The target is an HNH endonuclease from Actinomycetes.

Target sequence: MHTVLYCSPNGLVYETRAYTKADIDQLVQTQGLHCLSSADRQFDFWFSASPRKCQRQTNTIATELLMATTNFSARTVPLLRGCVVIATHDSDGDLDGLSWQQLDLLAAKNRAITNRHARVLARRIARDARKQRPEADRIAARPAPAAPAQLASTQ

Starting binder: MSSSDYLALRLAPLRFNRLLRHLERLIERGASDEEIEEIIDKAVEVFVELSEHRKAGRLPYDEFKDFYKAFASVIKRYGGDDEVLDYLYSLLNQ

Predicted structure:
């Protein structure tokens, strides 16, 4: 079963199905993907290589999980933006869905985040959000593109 | 609620449902009692996590009760462990 985690920048977290990178493109609403893998190679974080301006909101949940599953520190972890898909890969490197053991591991990694690290990251995210607000306000004063859709993959 | 608590709240239902589905498959294929009981124990651990979220006000009682009903139904199909069923029920009203 190819069940992956979808994380929206608004804090929605749910399972959905993805069989190919094209399915991930649709979930992330992009045609260009970046991927960052966890230190133990259990988790692959898929996100837009070129997020649209309306999709540049920092994804707090996904960024915390990236910090928790990699060797990045709270000060150095890349701030992931927009929708993020968390998946794994098989021995051939092909996209694969998360097992229940991997969901447990992810939950354990989340619980291991210290309050200190969470606060450092939260301050970074808040500072980034303040920098983004003046630009977002200026763009919103012009005719806006359609609001981005957040989609659950239909399987 | 902290960011870590929020994520734990979102992951616990997913982990629980995947464990229940796995448990149903083991029962259906006639897996050993040892294998089935190991998964029951893991599902109980996550059910306790859900109970803690409910007690803390992060998970609505009706949603927690739905998890209880689903788990109890699977335990009864396996052949019913009254001790486990009693424990699960006790968590509804804590």
């Amino acid at each position: 079963m190819h069940t992956v985690l979808y994380c929206s920048p608004n804090g929605l977290v749910y399972e959905t199905r993805a069989y190919t990178k094209a399915d991930i493109d649709q979930l992330v609403q992009t045609q260009g993907l970046h991927c960052l893998s966890s230190a133990d190679r259990q988790f692959d974080f898929w996100f837009s290589a070129s997020p649209r301006k309306c999709q540049r909101q920092t994804n707090t949940i996904a960024t915390e999980l990236l910090m928790a599953t990699t060797n990045f520190s709270a000060r150095t972890v890349p701030l992931l933006r927009g929708c993020v898909v968390i998946a794994t890969h098989d021995s051939d490197g092909d996209l694969d869905g998360l097992s229940w053991q991997q969901l447990d591991l992810l939950a354990a990694k989340n619980r291991a985040i210290t309050n200190r690290h969470a606060r450092v990251l939260a301050r970074r995210i808040a500072r980034d959000a303040r920098k983004q607000r003046p630009e977002a306000d200026r763009i919103a004063a012009r005719p806006a593109p359609a609001a981005p859709a957040q989609l659950a993959s239909t399987q | 609620m902290s960011s870590s608590d929020y994520l734990a709240l979102r992951l616990a239902p997913l982990r629980f449902n995947r464990l229940l589905r796995h448990l149903e498959r083991l029962i259906e294929r006639g897996a050993s009692d040892e294998e089935i009981e190991e998964i029951i124990d893991k599902a109980v651990e996550v059910f306790v996590e859900l109970s803690e979220h409910r007690k803390a006000g992060r998970l609505p009682y009706d949603e927690f009760k739905d998890f209880y009903k689903a788990f109890a139904s699977v335990i009864k199909r396996y052949g019913g462990d009254d001790e486990v069923l009693d424990y699960l029920y006790s968590l509804l009203n804590q």

All structures and outcomes here are computed, not measured, with each effect coming from a comparison of predicted interfaces.

## Design 1: L14Y and L19N

Problem: The binder's Leu14 rests against the target's Glu15, and its Leu19 against the target's Trp100. Is L14Y with L19N a predicted gain, loss or neutral change for binding?

Solution: A large loss. The binder can no longer be placed reliably on the target, and the two mutations' effects cannot be separated. The starting design remains the running best.

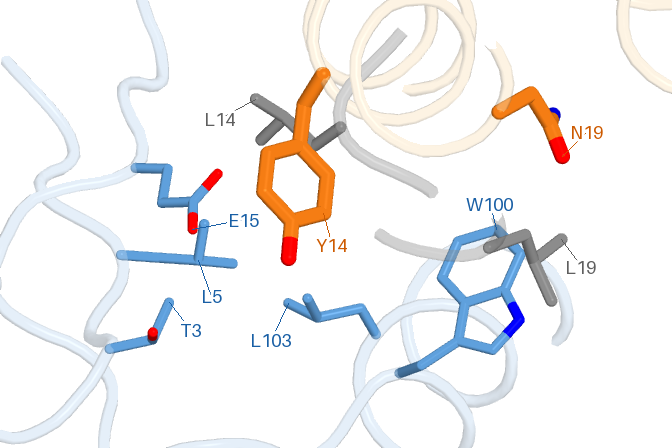
L14Y and L19N, with old side chains gray, new ones orange, and target residues Thr3, Leu5, Glu15, Trp100 and Leu103 blue. Each close-up shows one of several predicted models, with close polar atoms joined by dashes; only those that persist from model to model count as bonds in the text.

## Design 2: I39E

Problem: Ile39, on the binder's second helix, touches target Trp100. Can I order I39E without worrying about losing binding?

Solution: No, predicted binding drops sharply. No convincing complex forms, perhaps because a charged carboxylate is costly to shelter beside the tryptophan ring.

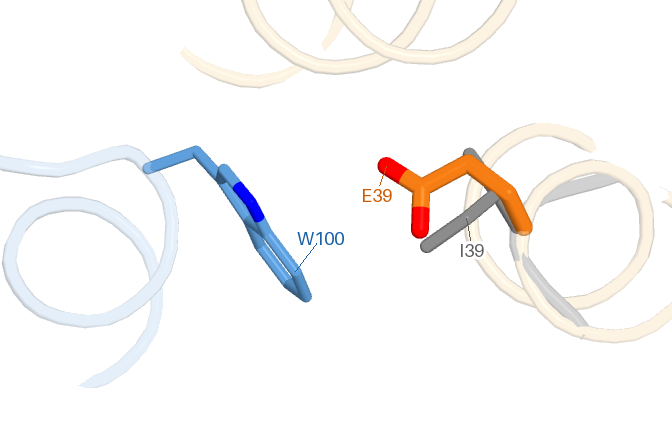
I39E laid onto the earlier design's pose, beside target Trp100.

## Design 3: Y6L

Problem: Tyr6, early in the binder's first helix, touches target Gly11 and Ile61 and hydrogen-bonds to the Gly11 backbone. Would Y6L give me a better binder?

Solution: Yes, a better predicted binder, and the new running best. Leucine gives up the hydrogen bond but keeps both neighbors, while binder Leu11 gains contact with target Leu106. Nonpolar fit seems to matter more here than that bond.

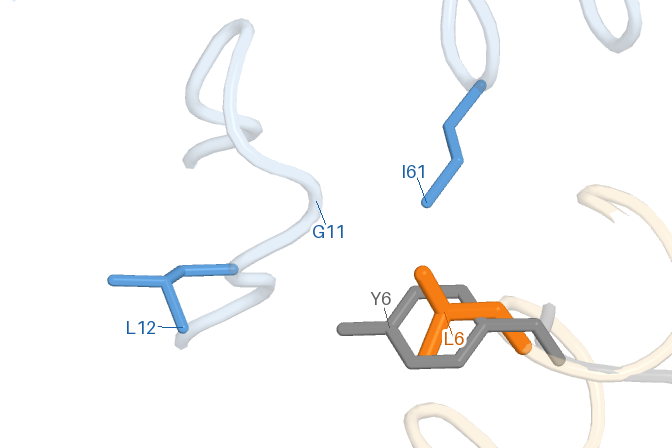
Y6L with target Gly11, Leu12 and Ile61.

## Design 4: E49W

Problem: Glu49, on the binder's second helix, forms a salt bridge with target Arg111. Is E49W a gain, a loss or neutral?

Solution: A large predicted loss, with no dependable binding position. Binder Arg15 also lies near Arg111, so the glutamate may ease repulsion between them. Tryptophan's bulk could also be responsible.

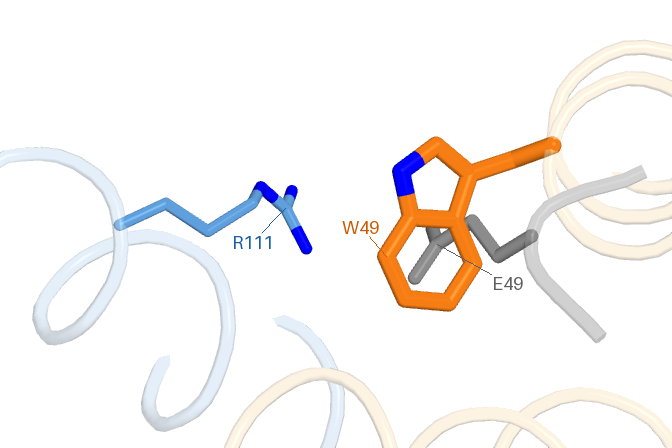
E49W with target Arg111.

## Design 5: E63D

Problem: Glu63, on the binder's third helix, has no lasting contact with the target. Can I order E63D without losing binding?

Solution: Yes, binding is predicted to hold steady. Aspartate keeps the charge and likewise finds no partner, which probably explains the tie. Binder Leu7 picks up target Val13, but the running best is unchanged.

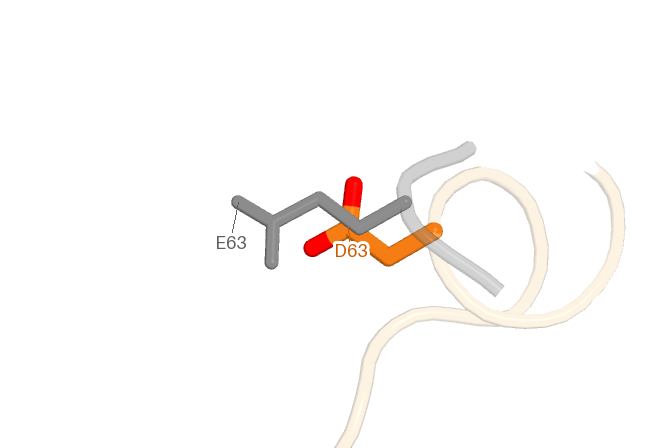
E63D, with no target residue close enough to draw.

## Design 6: S4N

Problem: Binder Ser4 hydrogen-bonds to target Asn110 through both its backbone and its side chain. Would S4N improve on the running best?

Solution: No, it is predicted to bind worse. Only the bond from the binder's backbone survives, suggesting that the longer amide cannot reproduce the geometry of serine's hydroxyl.

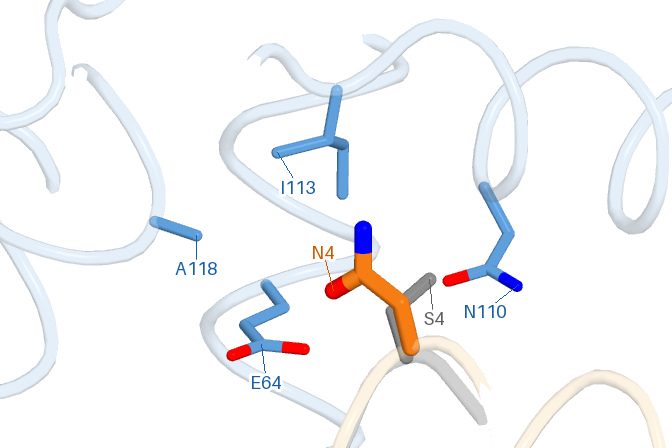
S4N with target Glu64, Asn110, Ile113 and Ala118.

## Design 7: L7T and A8T

Problem: Binder Leu7 nestles among target Ile61, Leu65 and Asn110, while binder Ala8 only grazes Asn110. Is L7T with A8T a gain, a loss or neutral?

Solution: A large predicted loss. The complex is too uncertain for contacts to explain it. Threonine branches close to the backbone, so two in a row might unsettle the first helix.

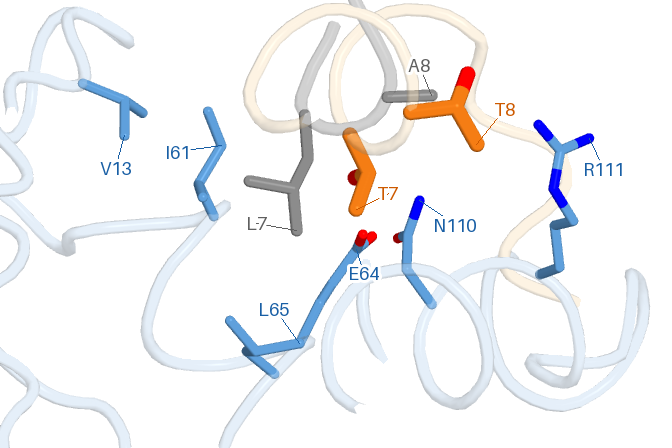
L7T and A8T laid onto the earlier design's pose, with target Val13, Ile61, Glu64, Leu65, Asn110 and Arg111.

## Design 8: L7T and R18A

Problem: Binder Leu7 touches target Ile61, Leu65 and Asn110. Binder Arg18 meets the target through a salt bridge to Glu15, a hydrogen bond to the Leu98 backbone, and contact with Trp100 and Leu103. Can I order L7T with R18A without losing binding?

Solution: Yes, predicted binding improves, and both mutations join the running best. Thr7 keeps leucine's neighbors and adds a hydrogen bond to target Glu64, while Ala18 retains only Trp100. Binder Ser4 trades its side-chain bonds to Asn110 for a backbone bond to Glu64, and binder Arg10 and Leu14 reach target Leu12 and Val13, respectively.

Neither mutation can take sole credit. Still, threonine evidently can fit at position 7, which casts suspicion on A8T, or the adjacent threonines, in design 7.

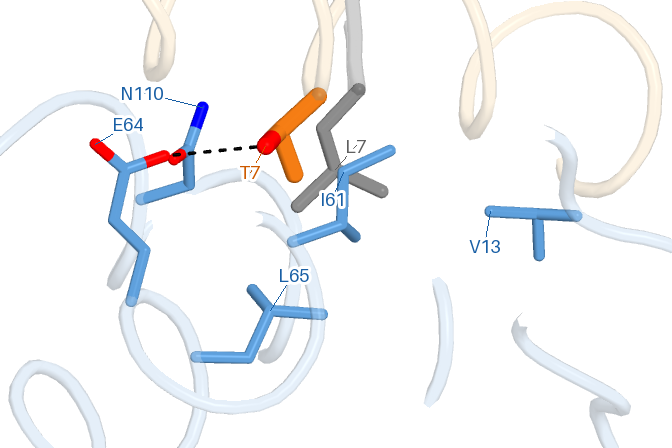
L7T with target Val13, Ile61, Glu64, Leu65 and Asn110.

## Design 9: L19R

Problem: Binder Leu19 leans on target Trp100. Would L19R give me a better binder than I have now?

Solution: No, the prediction is a worse binder. Arginine still touches Trp100 and adds a salt bridge to target Asp104, but binder Ser4 loses its bond to target Glu64, and binder Arg10 leaves target Leu12. A nonpolar side chain may suit this spot better than a charged one, even with a partner available.

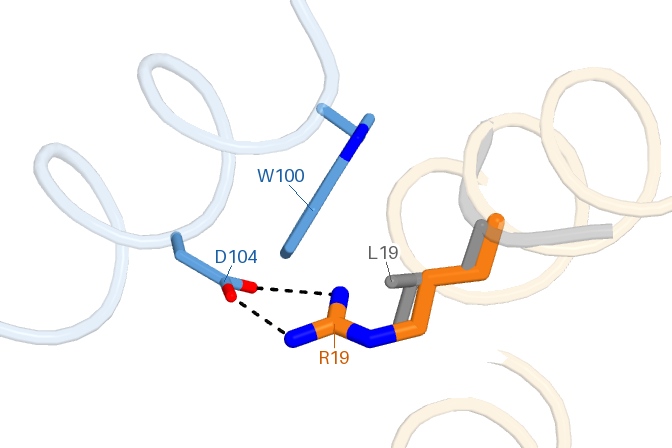
L19R with target Trp100 and Asp104.

## Design 10: L14I and R21N

Problem: Binder Leu14 touches target Val13 and Glu15, and binder Arg21 forms a salt bridge with that same glutamate. Is L14I with R21N a gain, a loss or neutral?

Solution: Neutral in the prediction, so the running best stays. Ile14 adds target Leu5, Tyr14 and Leu103, while Asn21 has no stable partner. Binder Ser4 and Thr7 lose their bonds to target Glu64, and binder Arg10 loses target Leu12. The gains and losses may cancel.

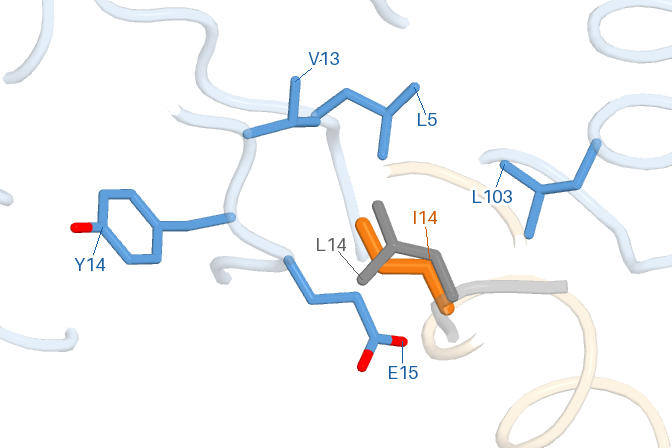
L14I with target Leu5, Val13, Tyr14, Glu15 and Leu103.

## Design 11: A18M

Problem: Binder Ala18 touches only target Trp100. Is A18M safe to order?

Solution: Yes, binding is expected to hold steady, though the mutation is not carried forward. Methionine keeps Trp100 and extends to target Thr3, Ser99 and Leu103. The contacts do not explain why this wider reach brings no benefit.

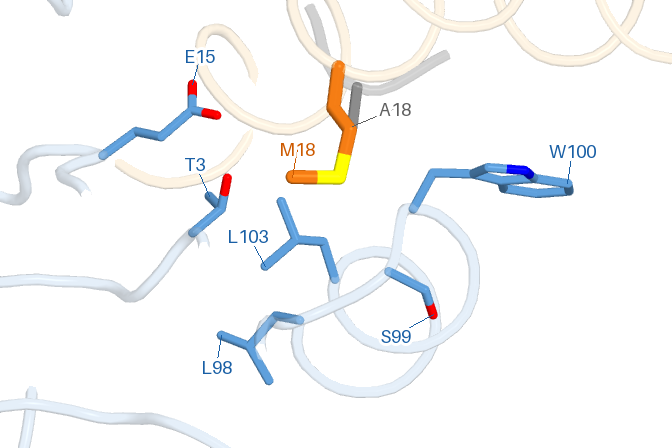
A18M with target Thr3, Glu15, Leu98, Ser99, Trp100 and Leu103.

## Design 12: T7Q

Problem: Binder Thr7 sits against target Ile61, Leu65 and Asn110 and hydrogen-bonds to target Glu64. Would T7Q give me a better binder?

Solution: No, it is predicted to be far worse. Glutamine keeps the hydrogen bond but loses Leu65. Binder Ser4, Leu6 and Arg10 lose contacts with target Glu64, Ile61 and Leu12, respectively, though binder Arg10, Leu14 and Arg15 gain others. The longer side chain may push this end of the helix out of place.

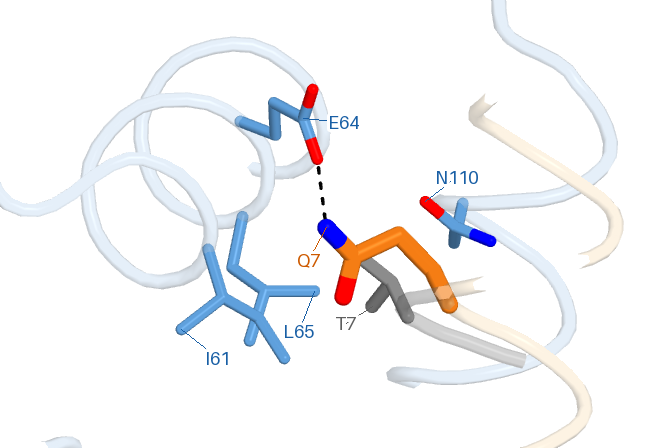
T7Q with target Ile61, Glu64, Leu65 and Asn110.

## Design 13: I39V

Problem: Binder Ile39 lies against target Trp100. Is I39V a gain, a loss or neutral?

Solution: Neutral for predicted binding, and the running best stands. The shorter valine no longer touches the target consistently. That contact seems dispensable, so the harm from I39E more likely came from introducing a charge.

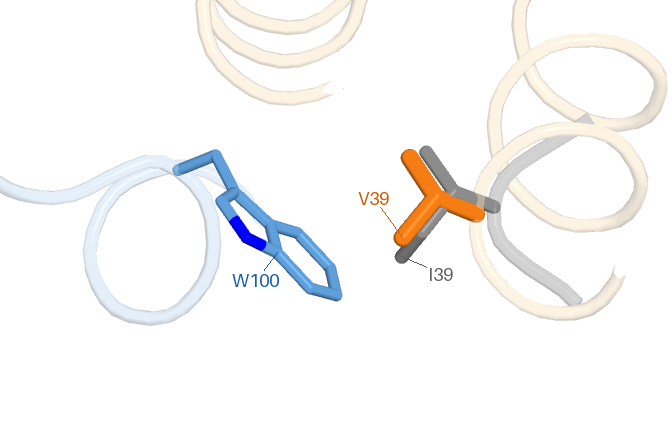
I39V with target Trp100.

## Design 14: L6N and K42Y

Problem: Binder Leu6 touches target Ile61. Lys42, on the binder's second helix, lies against target Trp100 and forms a salt bridge with target Asp104. Can I order L6N with K42Y without losing binding?

Solution: No, predicted binding drops. Asn6 merely brushes target Gly11 and Ile61, and Tyr42 keeps Trp100 without the salt bridge. Binder Ser4 and Arg10 also lose contacts. The missing nonpolar contact, the missing charge pair or both could be the cause.

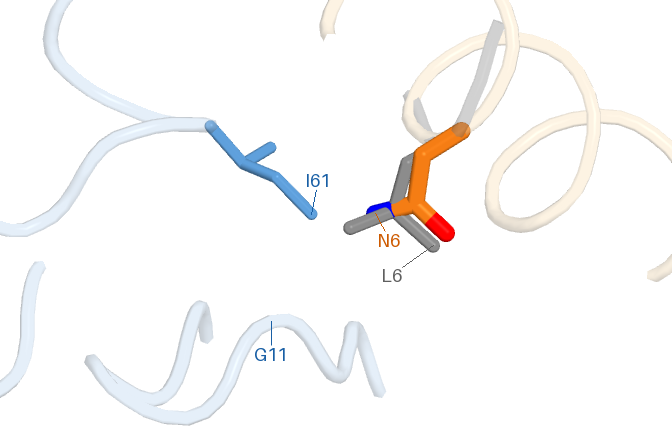
L6N with target Gly11 and Ile61.

## Design 15: L14I

Problem: Binder Leu14 contacts target Val13 and Glu15. Would L14I alone give me a better binder?

Solution: Yes, a better predicted binder, which becomes the running best. Isoleucine keeps both neighbors and adds target Leu5, Tyr14 and Leu103, although binder Thr7 loses its bond to target Glu64. Its branching seems to fit this largely nonpolar patch better. Design 10 differs only by R21N, which apparently cancels the benefit.

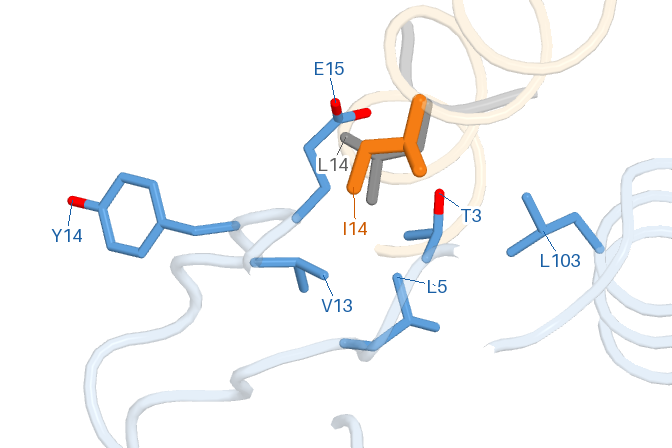
L14I with target Thr3, Leu5, Val13, Tyr14, Glu15 and Leu103.

## Design 16: S4V

Problem: Binder Ser4 now bonds to target Asn110 only through its own backbone. Is S4V a gain, a loss or neutral?

Solution: Neutral in the prediction, so serine stays. Valine preserves the backbone bond and touches target Asn110 and Ile113, and binder Thr7 regains its bond to target Glu64. Unlike in design 6, serine's hydroxyl has no bond to the target to lose, which may explain the tolerance.

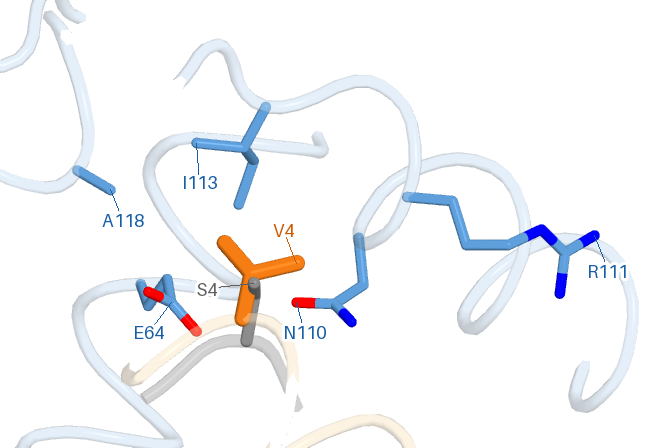
S4V with target Glu64, Asn110, Arg111, Ile113 and Ala118.

## Design 17: R21Y

Problem: Binder Arg21 forms a salt bridge with target Glu15. Can I order R21Y without losing binding?

Solution: No, binding is expected to drop. Tyrosine exchanges the salt bridge for contact with target Met1. Together with R21N, this suggests that the positive charge matters here.

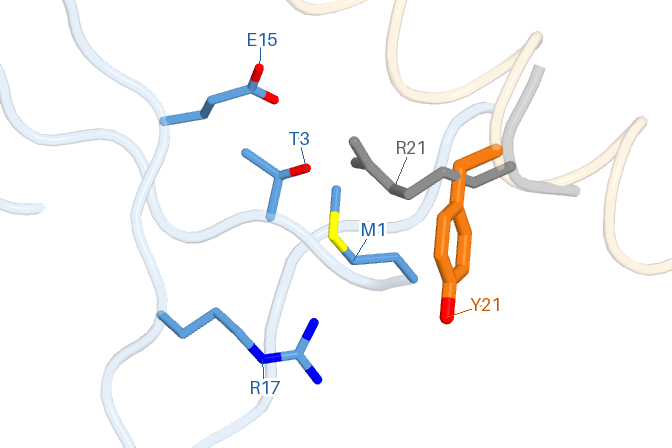
R21Y with target Met1, Thr3, Glu15 and Arg17.

## What this target wants

The overall best is design 15, which carries Y6L, L7T, L14I and R18A. Its interface is modelled with confidence, and its predicted binding is far better than the starting design's.

Final binder: MSSSDLTALRLAPIRFNALLRHLERLIERGASDEEIEEIIDKAVEVFVELSEHRKAGRLPYDEFKDFYKAFASVIKRYGGDDEVLDYLYSLLNQ

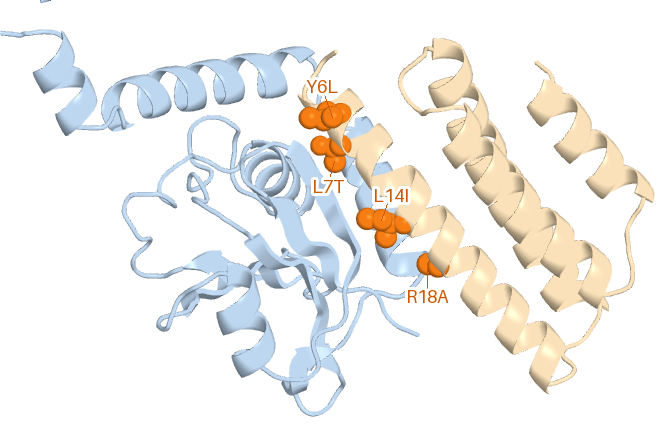
The final complex, with the target pale blue, the binder pale orange and side chains that differ from the start as orange spheres.

The predictions favor a binder whose first helix carries most of the interface. They prefer leucine at position 6 against target Ile61, and isoleucine at 14, where it spans the target's strands and helical Leu103. Position 7, beside target Ile61 and Leu65, accommodates leucine or, alongside R18A, threonine.

Around target Trp100, the predictions favor nonpolar side chains: leucine at binder position 19, and isoleucine or valine at 39. Alanine serves as well as methionine at 18. They also favor keeping binder Arg21 opposite target Glu15, and binder Glu49, which starts out paired with target Arg111. Binder Ser3, Arg10, Leu11, Arg15 and His22 contact the target too, but their preferences are untested.

The changes to avoid, according to the predictions, are glutamate at 39, arginine at 19, glutamine at 7, asparagine at 4, tryptophan at 49 and loss of the charge at 21. Extra contacts alone do not guarantee better predicted binding, especially when others are lost along the helix.